The target was a plasmid stabilization protein from Flavobacteriaceae, possibly a single domain of it.

Target sequence: MRIIWSVLSEKSYLNIIEQLFDKWGIQIVEKFELQVNELLKNIKNHNHICPKSIVLDLHKCVVNKHISLIYRVSKKGNIEIVLLIFNQSQHIF

Starting minibinder sequence: SEREEDEAEFDEILDQLPPEQAETKAQIRRLLNKMLRQVGEDQRFRVMLFLVRLALFFGPDSRSVVRLARRALRRSPADEARYRAAQ

Modelled complex:
Amino acid sequence: MRIIWSVLSEKSYLNIIEQLFDKWGIQIVEKFELQVNELLKNIKNHNHICPKSIVLDLHKCVVNKHISLIYRVSKKGNIEIVLLIFNQSQHIF
Amino acid sequence: SEREEDEAEFDEILDQLPPEQAETKAQIRRLLNKMLRQVGEDQRFRVMLFLVRLALFFGPDSRSVVRLARRALRRSPADEARYRAAQ
């Protein structure tokens, strides 16, 4: 079982890192990194731990009060990271 | 020099990203340059190590991260002193 990042998820993760750095600096960026890593570890151990949208077959996990991570479980059992978002952004997730 | 060696190793790590991730590589390099301009000398290792971890998070090989981290710890006396005190 592997964690697979889409191009969109890589881009959104890096954009969030840049915005966190701009606002709060490296210390908050490192905290965010640790929160994402811990969440991914939990998802690997329990693939359906986060609520799933009926409409899109996607799971949405809260990373922290500002950010959520969207993933799906592939038919092969791989964890596919789809997108990271700010919780107050205009997304259908 | 140690600085040139670290930059070369960072470039080698980025080059391990597949060609279809060229935009990701460019974005990581832009972030490195931005962060290094804005942090003090005492935080440059911290930023480089973070971005190395980030590059390998999307890529295949962690051994280069370990080598770079070991070299960077030798260059941050404050971080090395904190590490030794914690042993």

All structures and mutational effects were predicted computationally, and none was measured by experiment.

In round 1, changing Met35 to His and Leu51 to Phe in the binder was predicted to strengthen binding. His35, on helix 2, lay against target Phe21 as methionine had, and Phe51, on helix 3, just reached the same ring. Binder Val47 also gained packing there, while Gln38 and Lys34 lost packing against target Phe21 and Glu18, respectively. A better fit around Phe21 may explain the gain, though neither mutation was isolated. This variant became the parent, the best design so far.

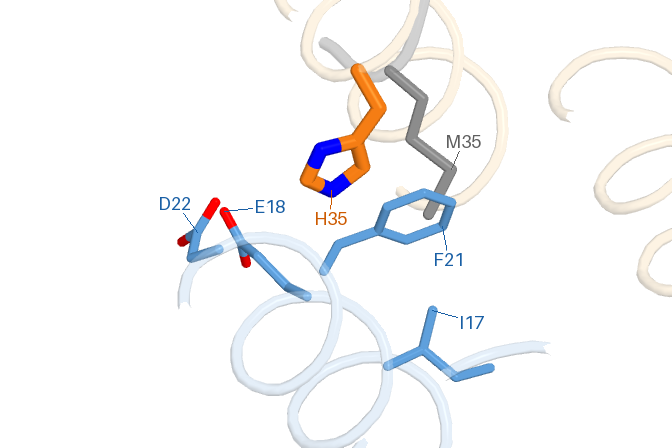
Binder Met35 to His, with the old side chain in gray, the new in orange, and target Ile17, Glu18, Phe21 and Asp22 in blue. Only one of the repeated predictions is pictured each time, with dashes for its possible hydrogen bonds; only those that persist from model to model count as bonds in the text.

The round 2 variant, Gln21 to His with Leu54 to Ile, was predicted to bind about as well as the parent. Binder His21 kept the loop's hydrogen bond to target Glu10, and Ile54 retained target Tyr13 and Ile17 but lost Leu14. Gains and losses across the interface apparently balanced, and the parent was kept.

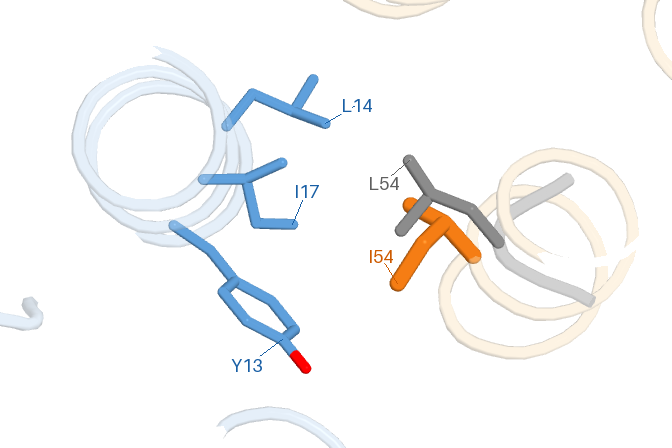
Binder Leu54 to Ile, with target Tyr13, Leu14 and Ile17.

Relative to the parent, Phe50 to Glu with Gln87 to Lys made a far poorer predicted binder in round 3. Binder Phe50 had rested on target Ile17, Ile26, Val29 and Glu33, whereas terminal Gln87 had no lasting contact. The variant could not be placed reliably, plausibly because a carboxylate suited neither the hydrophobic patch nor its acidic edge.

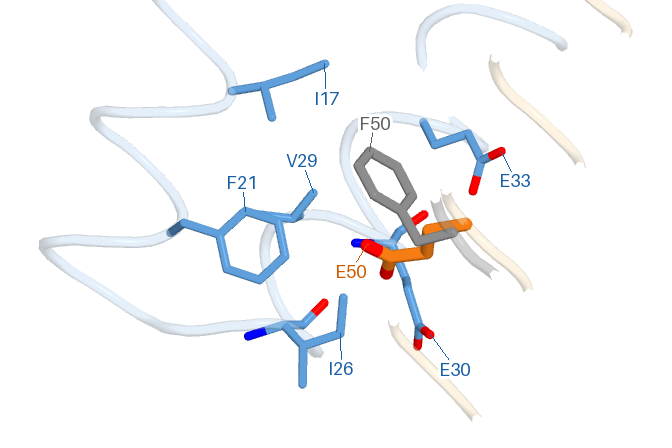
Binder Phe50 to Glu, overlaid on the parent's pose, with target Ile17, Ile26, Val29 and Glu33.

In round 4, the mutant combining Glu5 to Arg and Arg63 to Pro was expected to bind about as avidly as the parent. These positions, on binder helices 1 and 4, made no persistent target contact before or after. Neither mutation was retained.

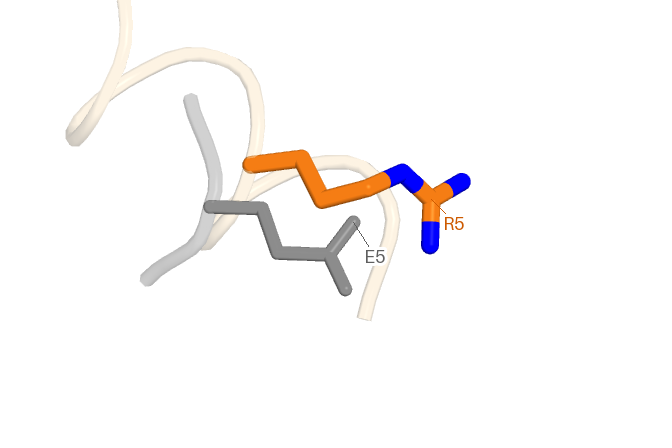
Binder Glu5 to Arg, with no target residue near enough to draw.

Carrying Leu31 to Phe and Arg46 to Met, the round 5 binder was predicted to bind far worse than the parent. Binder Leu31 had packed against target Leu14 and Glu18, while Arg46 had lain along target Ile26 and formed a salt bridge with Glu30. No dependable complex emerged. Crowding by the larger ring, loss of the charge pair, or both could have been responsible.

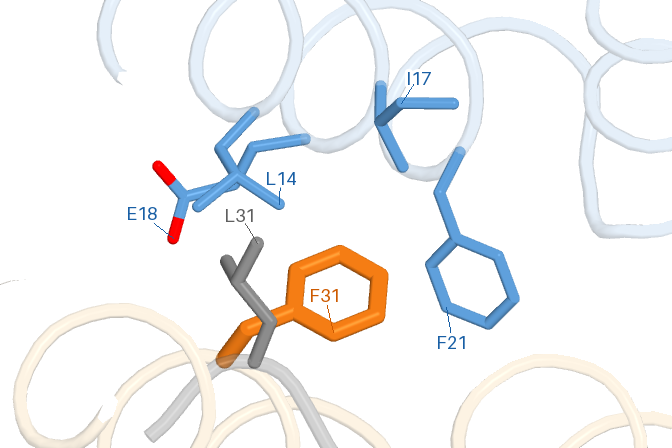
Binder Leu31 to Phe, with target Leu14, Ile17, Glu18 and Phe21.

Round 6, Phe50 to Trp with Phe58 to Tyr, was a large regression from the parent in predicted binding. Both positions lay on binder helix 3, where Phe58 had contacted target Trp5, Glu10, Tyr13 and Leu14. The new binding mode was uncertain, but the indole may have been too bulky for the patch around target Val29, or the tyrosine hydroxyl costly to bury.

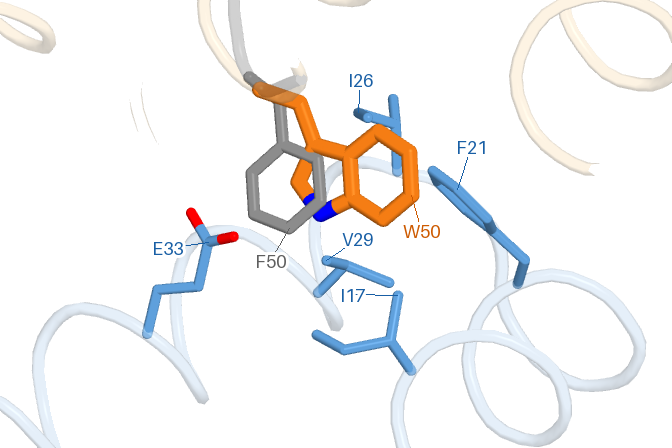
Binder Phe50 to Trp, with target Ile17, Phe21, Ile26 and Val29.

In round 7, Leu31 to Val and Phe50 to Pro in the binder were predicted to weaken binding greatly. With no trustworthy complex to inspect, the causes could only be inferred: valine may have fallen short of target Leu14, while proline offered less packing surface and may have distorted binder helix 3.

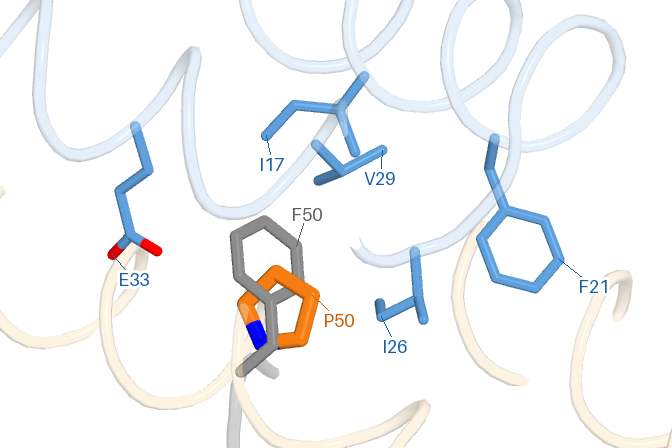
Binder Phe50 to Pro, with target Ile17, Phe21, Ile26 and Val29.

The round 8 variant, Arg46 to His with Phe51 to Met, was predicted to bind far worse than the parent, and its placement was unresolved. Histidine, shorter than arginine and mostly neutral, probably could not sustain the salt bridge to target Glu30. Binder Phe51 had only grazed target Phe21, but its replacement may also have mattered.

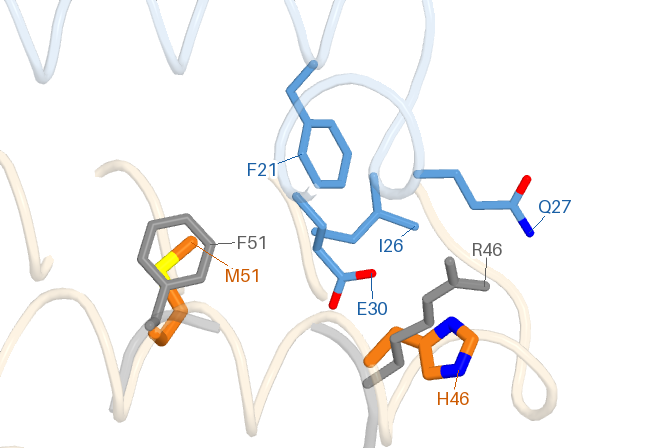
Binder Arg46 to His and Phe51 to Met, with target Phe21, Ile26, Gln27 and Glu30.

Relative to the parent, Lys34 to Gln with Tyr83 to Arg gave a much poorer predicted binder in round 9. Binder Lys34, on helix 2, had formed salt bridges with target Glu18 and Asp22, which the neutral glutamine scarcely reached. Position 83 had no stable target contact in either form, making the lost charge pairs the likelier cause.

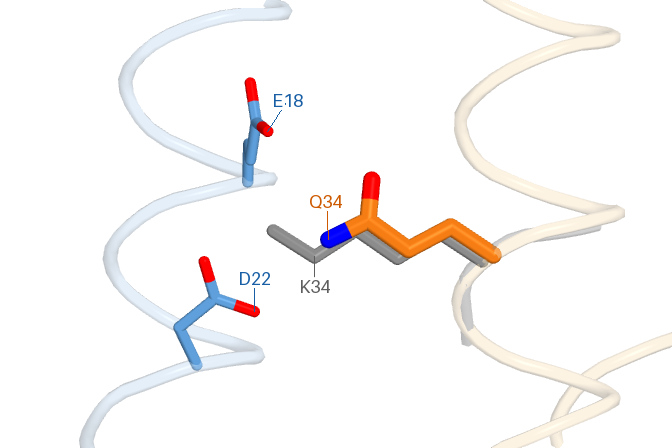
Binder Lys34 to Gln, with target Glu18 and Asp22.

In round 10, the mutant bearing Glu23 to Lys and Gln27 to Asn was expected to bind much as the parent did. On binder helix 2, position 23 lost its packing and salt bridge with target Lys11, and the shorter Asn27 only brushed target Leu14, where glutamine had packed. These contacts therefore seemed dispensable. The parent was unchanged.

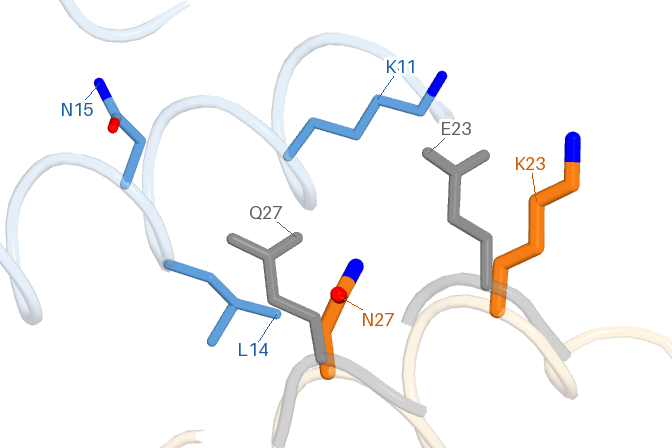
Binder Gln27 to Asn and Glu23 to Lys, with target Lys11, Leu14 and Asn15.

Carrying Lys34 to Asn and Phe51 to Trp, the round 11 binder was predicted to bind far worse than the parent and could not be positioned with confidence. Asparagine removed the charge facing target Glu18 and Asp22, as glutamine had in round 9. Tryptophan may additionally have crowded target Phe21.

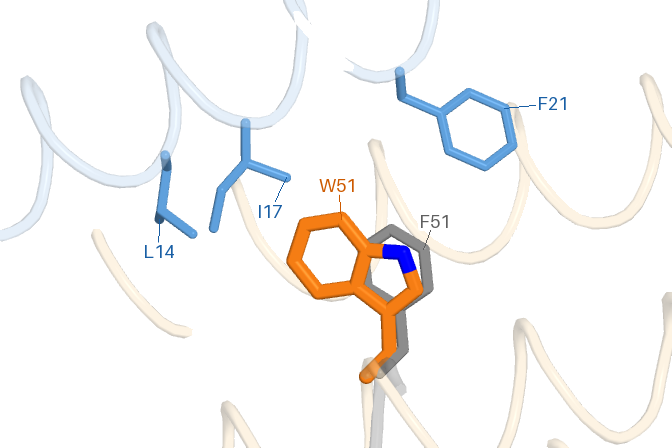
Binder Phe51 to Trp, with target Leu14, Ile17 and Phe21.

Round 12, Glu23 to Asn with Gln38 to Phe, was a regression from the parent in computed binding. Binder Asn23 lost contact with target Lys11, and Phe38 lost glutamine's marginal contact with target Asp22. Because losing the Lys11 bridge had been tolerated before, suspicion fell on Phe38, although the contacts did not clearly explain the decline.

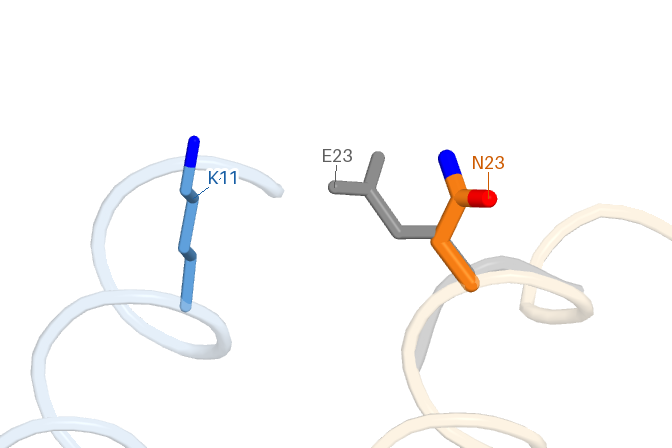
Binder Glu23 to Asn, with target Lys11.

In round 13, Phe50 to Leu and Val52 to Ser in the binder were predicted to strengthen binding. Leu50 kept target Ile26 and Val29, gave up Ile17 and Glu33, and gained Phe21, while Ser52, like valine, made no lasting contact. Binder Phe51 now packed against target Ile17, and binder Gln38 formed a hydrogen bond to target Asp22. Meanwhile, binder Leu54 lost packing with target Leu14 and Ile17, as did binder Glu23 with target Lys11. The smaller, still hydrophobic leucine may have let the helices settle more favorably, but its effect was not separated from that of serine. Both mutations entered the new parent.

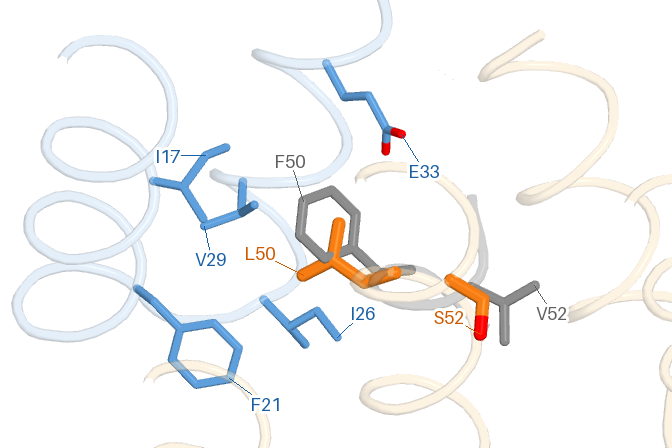
Binder Phe50 to Leu and Val52 to Ser, with target Ile17, Phe21, Ile26, Val29 and Glu33.

The round 14 variant, Leu36 to Tyr with Phe57 to Arg, was predicted to bind worse than this parent. Binder Arg57 kept target Trp5 and Tyr13 but lost Leu40, adding hydrogen bonds to Tyr13 and Asn37 and a salt bridge to Glu33. Binder Arg53 lost its own bridge to that glutamate, and Leu50 lost target Ile26. Position 36 had no regular target contact either way, suggesting that the new polar contacts failed to repay the lost interactions.

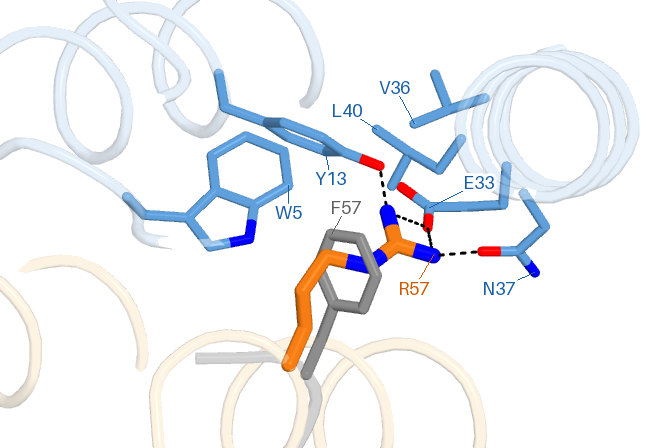
Binder Phe57 to Arg, with target Trp5, Tyr13, Glu33, Asn37 and Leu40.

Relative to the parent, Gln27 to Leu with Ile28 to Met made a poorer predicted binder in round 15. Both helix 2 positions still met target Leu14, but leucine could not keep the hydrogen bond to target Asn15. Despite some new packing elsewhere, binder Leu50 and Phe51 lost target Phe21 and Ile17, respectively, pointing to a less favorable fit at the hydrophobic center.

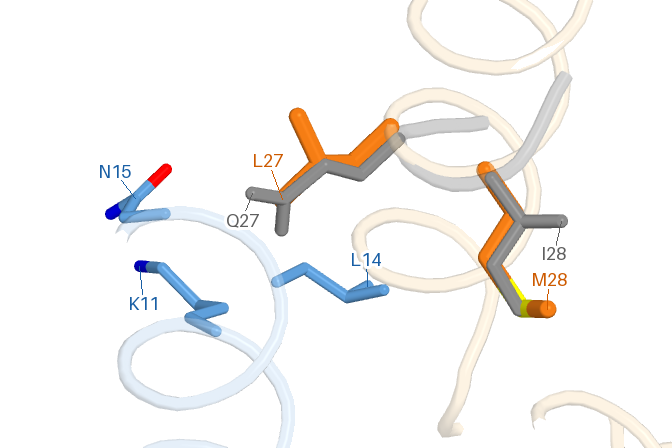
Binder Gln27 to Leu and Ile28 to Met, with target Lys11, Leu14 and Asn15.

In round 16, the mutant with Val47 to Glu and Arg82 to Tyr was expected to bind far less avidly than the parent, and yielded no reliable complex. Binder Val47 had sat against target Phe21 and Ile26, and Arg82, on helix 5, had paired with target Glu30. Placing a charge on that nonpolar surface and removing a salt bridge could each have contributed.

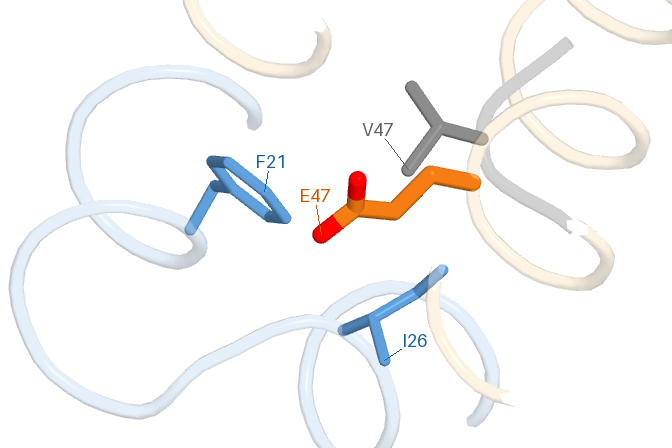
Binder Val47 to Glu, with target Phe21 and Ile26.

The best design was that of round 13, carrying Met35 to His, Phe50 to Leu, Leu51 to Phe and Val52 to Ser. It was predicted to bind far better than the starting design, with a confidently modelled interface.

Final sequence: SEREEDEAEFDEILDQLPPEQAETKAQIRRLLNKHLRQVGEDQRFRVMLLFSRLALFFGPDSRSVVRLARRALRRSPADEARYRAAQ

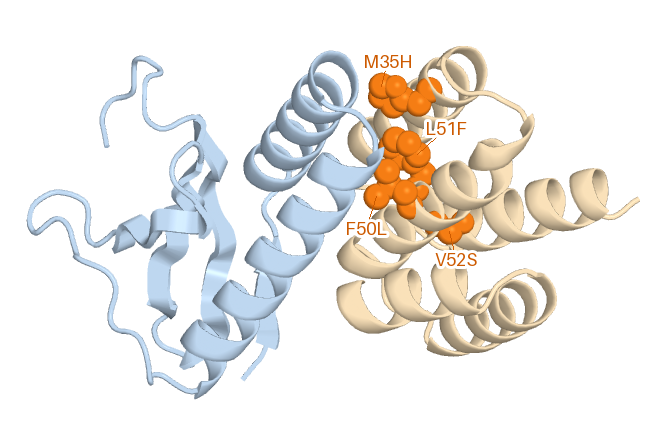
The final complex, with the target in pale blue, the binder in pale orange and the side chains that differ from the start as orange spheres.

Overall, the predictions favored a hydrophobic center bordered by positive charges, presented mainly by binder helices 2 and 3. Binder Val47, Leu50 and Phe51, with His35 alongside, covered target Ile17, Phe21, Ile26 and Val29. Binder Ile28 and Leu31 met target Leu14, while the rings of Phe57 and Phe58 lay against target Trp5 and Tyr13. At the border, long cationic side chains appeared important: binder Lys34 for target Glu18 and Asp22, and binder Arg46 for target Glu30. The bridge to target Lys11 seemed optional.

Because mutations came in pairs, individual preferences remained inferences. Position 50 fared best with a medium-sized aliphatic residue. The predictions argued against glutamate at 47 or 50, tryptophan at 50 or 51, proline at 50, arginine at 57, resizing Leu31, and neutralizing Lys34 or Arg46.